Researcher: This site on a transcriptional regulator mixes leucines and prolines with charged side chains, so a binder must cover nonpolar surface while accommodating the charges beside it.

The target is: MSDLAAALDVVGARWALLIVEQLLDGPQRYGDLQRALGVPTNMLAIRLRELEDAGVLARLPLRHNTRAYALTERGLALRESIQALGTWAAAGRPAYSTPPNSEVTEPSTKTS

The starting minibinder is: SLTDEEFAAELAEASPEEQLAFLEAYRETFARHGRPPLPAVRVRGPDGGEERPLAELSLEELDAVIRRERRRVRRERRRRAQ

Structure prediction before any mutation:
Amino acid sequence: MSDLAAALDVVGARWALLIVEQLLDGPQRYGDLQRALGVPTNMLAIRLRELEDAGVLARLPLRHNTRAYALTERGLALRESIQALGTWAAAGRPAYSTPPNSEVTEPSTKTS
Amino acid sequence: SLTDEEFAAELAEASPEEQLAFLEAYRETFARHGRPPLPAVRVRGPDGGEERPLAELSLEELDAVIRRERRRVRRERRRRAQ
């Protein structure tokens, strides 16, 4: 199994990297994660359990039987990978905020 | 959403039993997978004195703090039972 395949076994499922990204700035409760991501309730519970089992995050008890989710050191190590993916996605966007079909119409609408 | 400071404040206001449960879960995670940083969480070290960032404690120091907190919880339970 390649190193990338091994990584995807941990964070390749839908929502997994978005959950990690949401936790980069500190712990959050289940409801906060759900609202921030708009993820289906059953899917969020499954992904959190998988990430906890893999040691990416911890489930930590708080007051009144509540709990929060916080990244471990292993989970925080994904910060640079997530940032690189974001940079790659942004760099692929055209420098001009122009829809693809405006090239077809631009010469016919120019005043010059 | 929950800031680091809000998390620490909730923990500081928790009962001794709740604080112990947190420390035990944190310790298990630390030993198995590495610590959650939790930069606003501070605890009094095993020797007493000023509070220190939780993330600065070694696993040995954390175990000593947990033993102290277990004793505190036991004393409180005995007092309430009387």

Modeller: All structures and outcomes here are computed, not measured. Two binder helices and nearby loops lie against the site, mostly on its strands and loops. Each variant carries edits to the template, the best binder so far.

Researcher: How does the variant with L2E and F7Q fare against the starting design?

Modeller: It fares far worse in the prediction. Binder L2 rests on target P27 and R29, and binder F7 on target P27, L62 and A68. The variant has no reliable pose; polar replacements probably suit this largely nonpolar patch poorly.

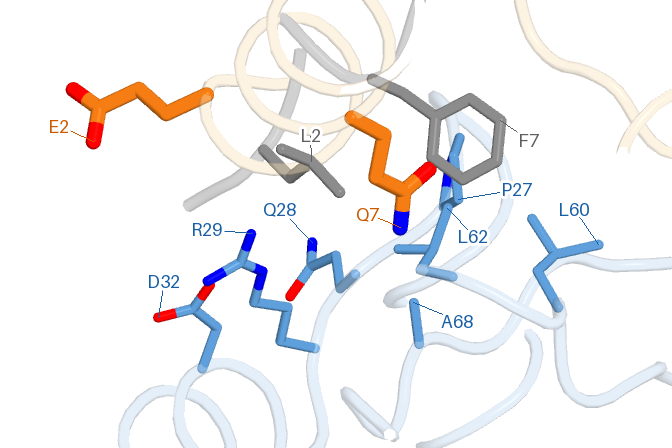
L2E and F7Q near target P27, R29, L62 and A68, with old side chains gray, new ones orange and target residues blue. Throughout, dashed lines are the polar contacts of just the one model drawn; a bond that most other predictions lack is treated as absent in the text.

Researcher: Do E10Y, F22E and Y26I give better affinity?

Modeller: No, much poorer predicted affinity, with no dependable pose. In the template, E10 forms a salt bridge with target R29, while F22 covers target L60 and Y26 grazes it. Losing the charge pair or placing an acid beside leucine could each contribute.

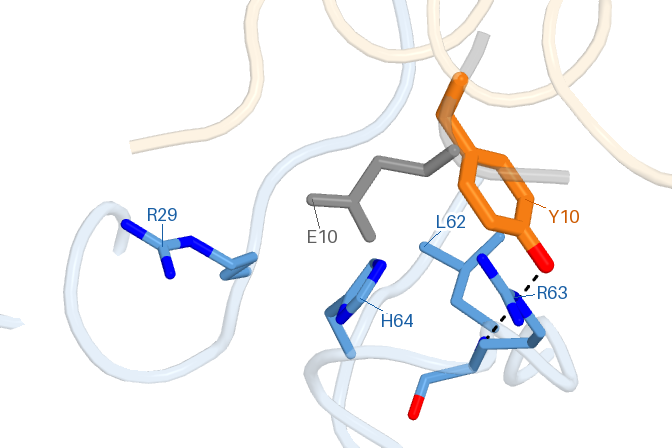
E10Y with target R29, L62, R63 and H64.

Researcher: Does the variant with F7V, E10R and T29I bind less well?

Modeller: Yes, far less well as modelled, and its placement is uncertain. It removes the binder's F7 ring, reverses the charge facing target R29 and alters the side chain resting on target A58. Their effects cannot be separated.

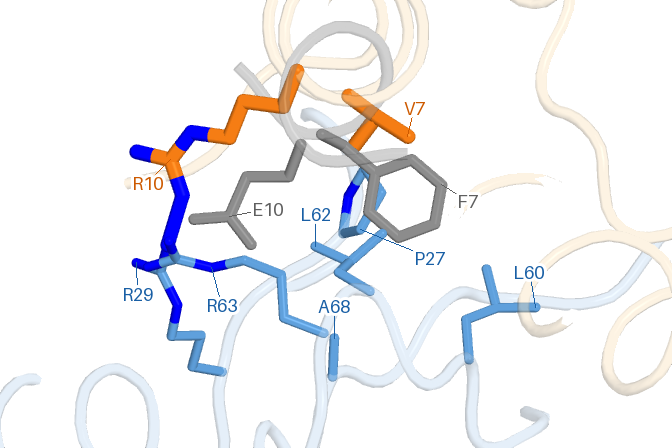
F7V and E10R with target P27, R29, L62 and R63.

Researcher: How would you categorise D4A with E10L?

Modeller: Affinity-reducing, by prediction. Binder position 4 loses faint contact with target D25 through P27. L10 only brushes target L62 and R63, and binder E13 stops packing against R63. Losing the salt bridge to target R29 is a plausible cost.

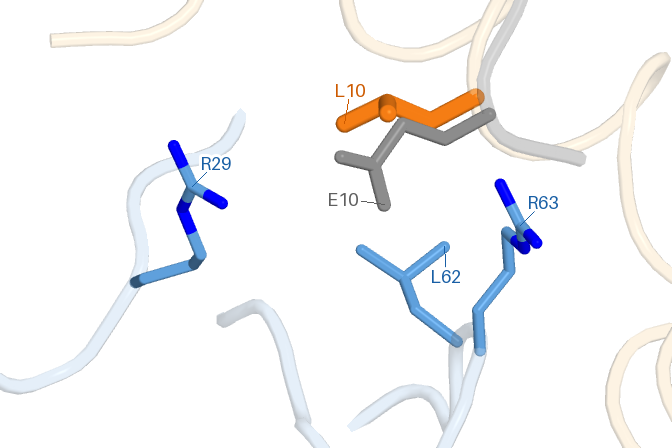
E10L with target R29, L62 and R63.

Researcher: Consider L2Y with H33W. Do they raise, lower or preserve binding?

Modeller: They raise predicted binding, and this becomes the template. Where L2 meets target P27 and R29, Y2 lies against target Q28, R29 and D32, with a backbone hydrogen bond to Q28. W33 keeps histidine's contact with target G55 and adds A54 and T72. The larger rings probably cover more surface, though neither earns separate credit.

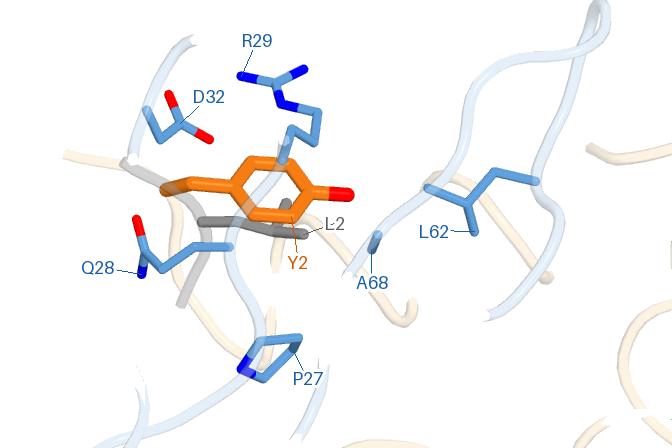
L2Y with target P27, Q28, R29 and D32.

Researcher: How does F22Y with R35G fare?

Modeller: Far worse, as computed. Y22 still sits on target L60, but G35 loses arginine's backbone hydrogen bond with target E73 and merely skims T72 and E73. Glycine may loosen this loop. Binder Y2 also shifts its hydrogen bonding from target Q28 to P27 and R29.

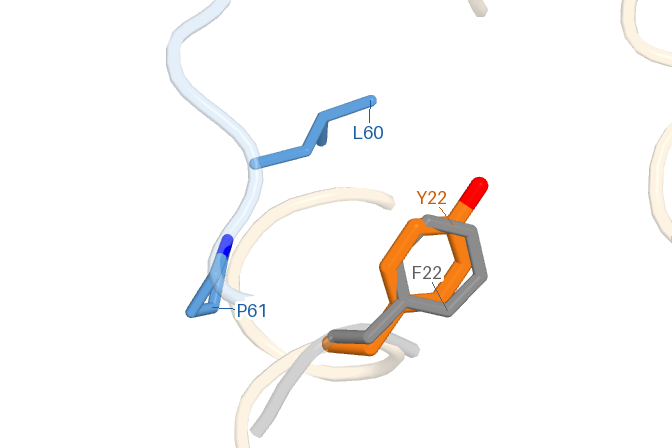
F22Y with target L60 and P61.

Researcher: Do Y2L, W33M and P36E improve affinity?

Modeller: No, predicted affinity is much poorer, and no trustworthy pose emerges. Both new rings go, and an acid replaces a proline lying loosely by target A58 and A70 through T72. Lost coverage and a floppier loop are possible causes.

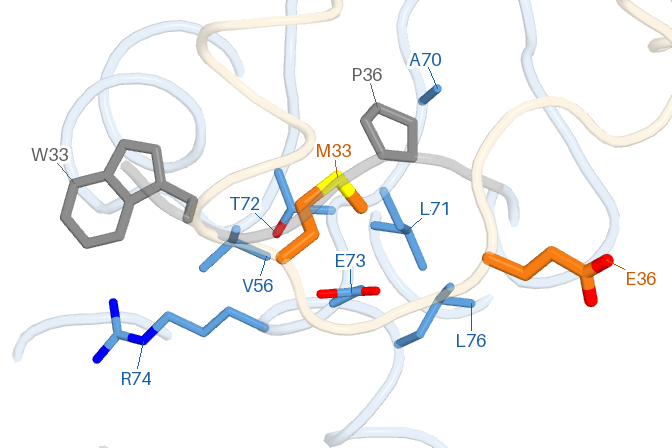
W33M and P36E, laid onto the earlier design's pose, with target A70, L71, T72 and E73.

Researcher: Does the variant with Y2M, F7V and E10L bind less well?

Modeller: Yes, less well in the prediction. M2 touches target P27, R29 and L62 but lacks the hydrogen bond to Q28. V7 retains only target P27, losing L60, L62 and A68. L10 adds target L62 to its R63 contact, apparently without compensating.

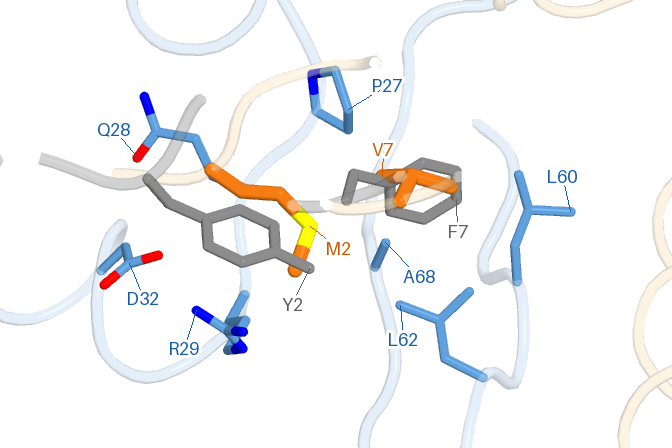
Y2M and F7V with target P27, Q28, R29 and L62.

Researcher: Which category fits E13D, P37A and L38V?

Modeller: Affinity-enhancing, as modelled, so all three enter the template. A37 keeps proline's contact with target L76 and gains a backbone hydrogen bond with target L71, plausibly because alanine has the amide hydrogen that proline lacks. Binder P36 settles onto target A58 and L60, although D13 eases away from target R63 and V38 from target P27.

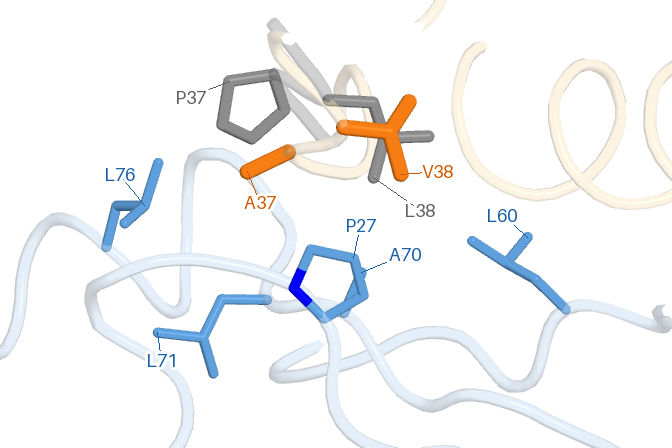
P37A and L38V with target P27, L60, L71 and L76.

Researcher: Consider Y2R with E10R. What happens to binding?

Modeller: Predicted binding falls. R2 holds none of tyrosine's contacts. R10 touches target L62, but puts a positive charge near target R29 in place of a salt bridge, which suggests repulsion.

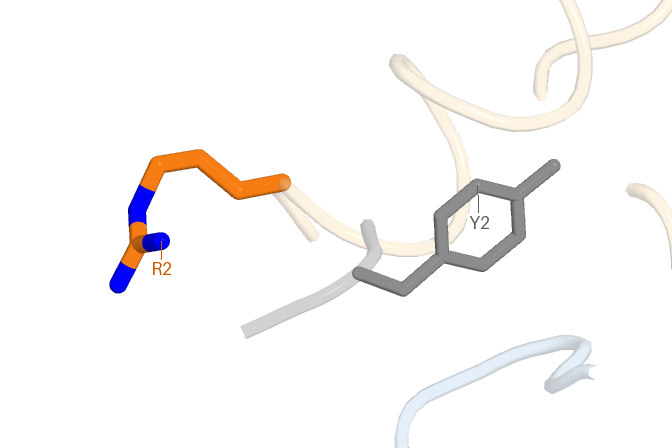
Y2R, with the old binder laid onto the new pose and no target residue near enough to draw.

Researcher: How does E18M with R35K fare?

Modeller: Worse, by prediction. M18 lies against target P61, L62 and R63 but loses glutamate's hydrogen bond to the target H64 backbone. K35 keeps the backbone bond with target E73, without the packing and salt bridge arginine makes in this template. The added nonpolar contact seems not to repay these losses.

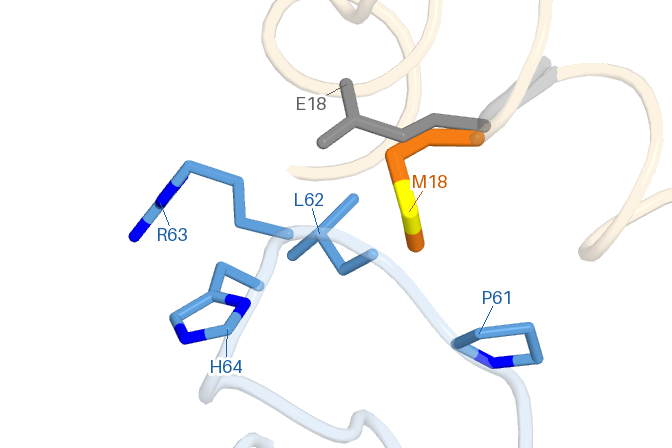
E18M with target P61, L62, R63 and H64.

Researcher: Do Y2L and A37G give better affinity?

Modeller: No, far poorer computed affinity. L2 keeps target P27 and R29 but gives up Q28 and D32. G37 retains the backbone bond with target L71, yet has no methyl group to rest on target L76.

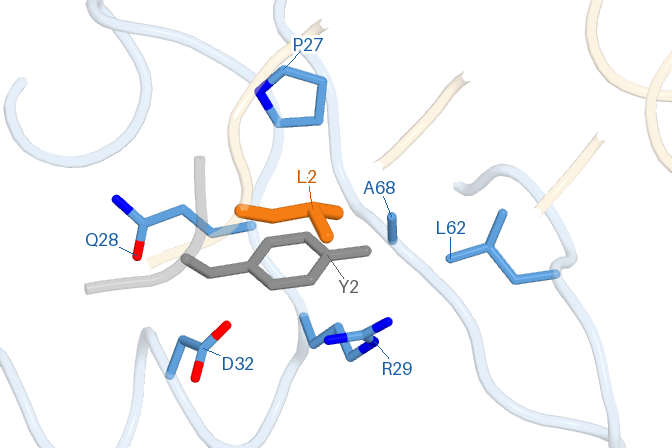
Y2L with target P27, Q28, R29 and D32.

Researcher: Does the variant with Y2L, W33H and A37G bind less well than the template?

Modeller: Yes, less well as modelled. L2 keeps only target R29, H33 only target G55, and G37 again loses target L76. The contacts do not explain why the drop is milder with W33H included.

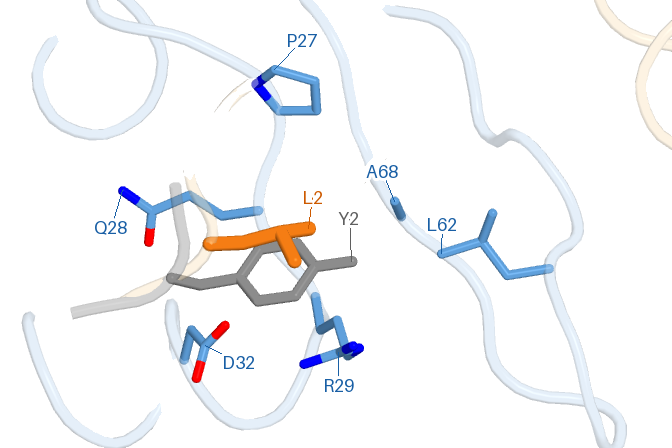
Y2L beside target P27, Q28, R29 and D32.

Researcher: How would you classify F7V with W33M?

Modeller: Affinity-reducing, in the prediction. V7 still reaches target P27, L62 and A68 and adds R29, but M33 keeps only target G55, losing A54 and T72. Binder Y2 also leaves target Q28 and R29, so the cost may extend beyond the edited positions.

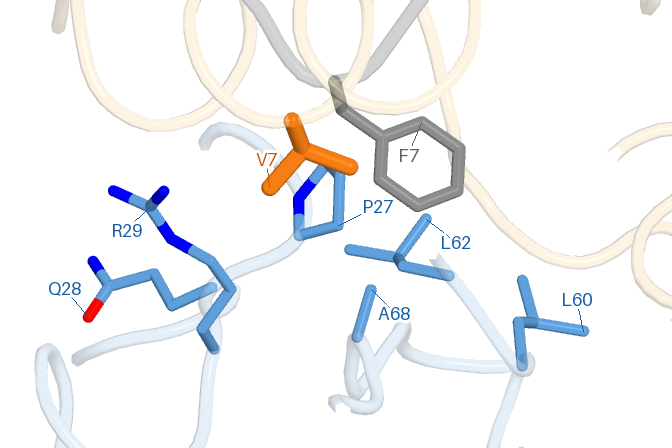
F7V with target P27, R29, L62 and A68.

Researcher: Consider A25G with Y26H. Do they raise, lower or preserve binding?

Modeller: They lower predicted binding sharply. Binder A25 rests on target P61 and Y26 grazes target L60; neither replacement keeps a stable contact. Binder P36 also leaves target L60. Glycine may additionally weaken the binder's second helix.

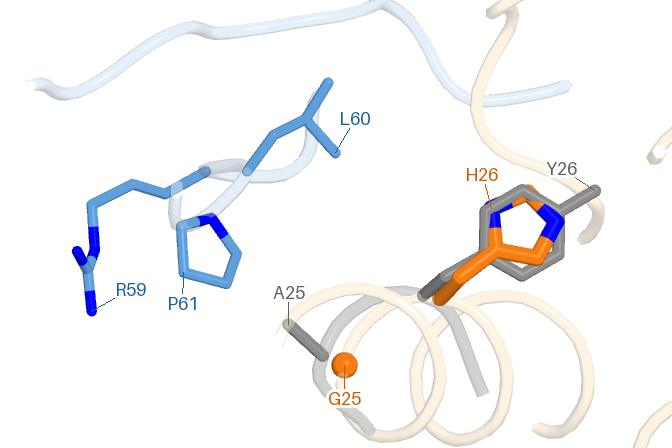
A25G and Y26H with target R59, L60 and P61.

Researcher: How does F7S with L11A fare?

Modeller: Far worse, as predicted. S7 just brushes target P27, and A11 loses leucine's light touch on target L62. These small side chains probably leave the nonpolar patch uncovered. Binder A14 and P36 also lose target R63 and L60, respectively.

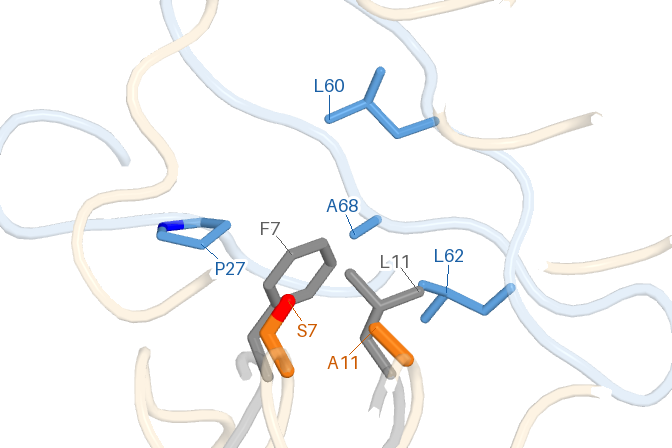
F7S and L11A with target P27, L60, L62 and A68.

Researcher: Do P16L and P39A give better affinity?

Modeller: Yes, better predicted affinity, and both are kept. Neither position contacts the target steadily before or after, though binder W33 now also reaches target R74. Removing the prolines may let the backbone adjust, but the contacts do not establish a cause.

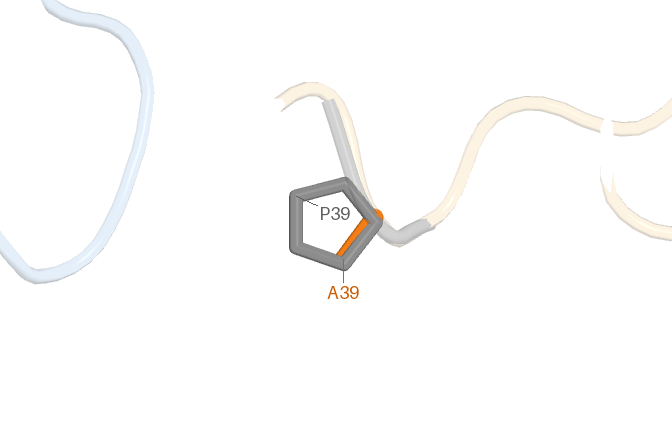
P39A, with no target residue near enough to draw.

Researcher: Does the variant with W33M and A37G bind less well?

Modeller: Yes, far less well by prediction. M33 holds target G55 and T72 but loses A54 and R74, while G37 keeps its bond to target L71 and loses L76. Binder F7 also leaves target L60, and binder D13 loses the salt bridge it makes with target R63 in this template.

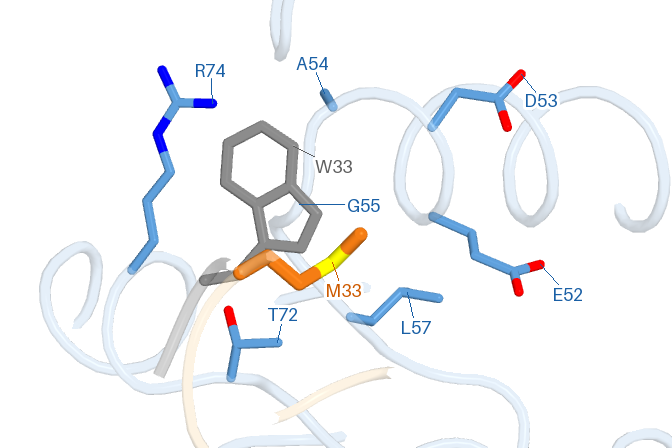
W33M with target A54, G55, T72 and R74.

Researcher: Which design is best overall?

Modeller: The one carrying L2Y, E13D, P16L, H33W, P37A, L38V and P39A. It has a confidently modelled interface and is predicted to bind far better than the start.

Its sequence is: SYTDEEFAAELADASLEEQLAFLEAYRETFARWGRPAVAAVRVRGPDGGEERPLAELSLEELDAVIRRERRRVRRERRRRAQ

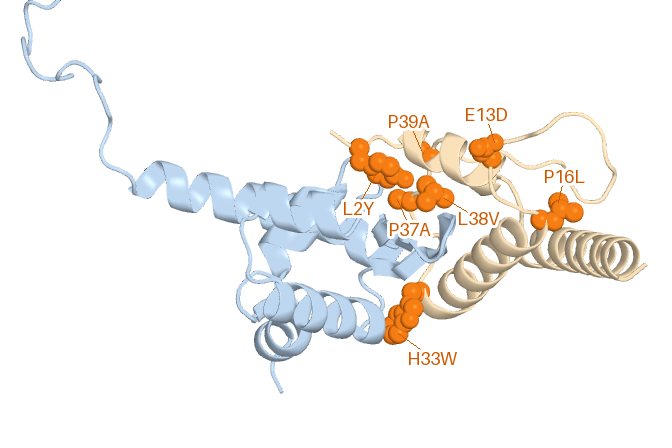
The final complex, with the target pale blue, the binder pale orange and side chains that differ from the start as orange spheres.

Researcher: What does this target want from a binder?

Modeller: Every variant combines edits, so individual preferences are inferences. The predictions favor aromatic coverage: binder Y2 across target P27, Q28, R29 and D32; F7 on target P27, L60, L62 and A68; F22 on target L60; and W33 over target A54, G55, T72 and R74. Alanine suits binder position 25, against target P61, and position 37, where it offers both a backbone bond to target L71 and a methyl group for target L76.

Around these, they favor matched polar partners: acids at binder positions 10 and 13 for target R29 and R63, E18 for the target H64 backbone, and R35 for target E73. They disfavor shrinking the aromatic side chains or swapping them for charged ones, placing positive charge near target R29, and putting glycine at binder positions 25, 35 or 37.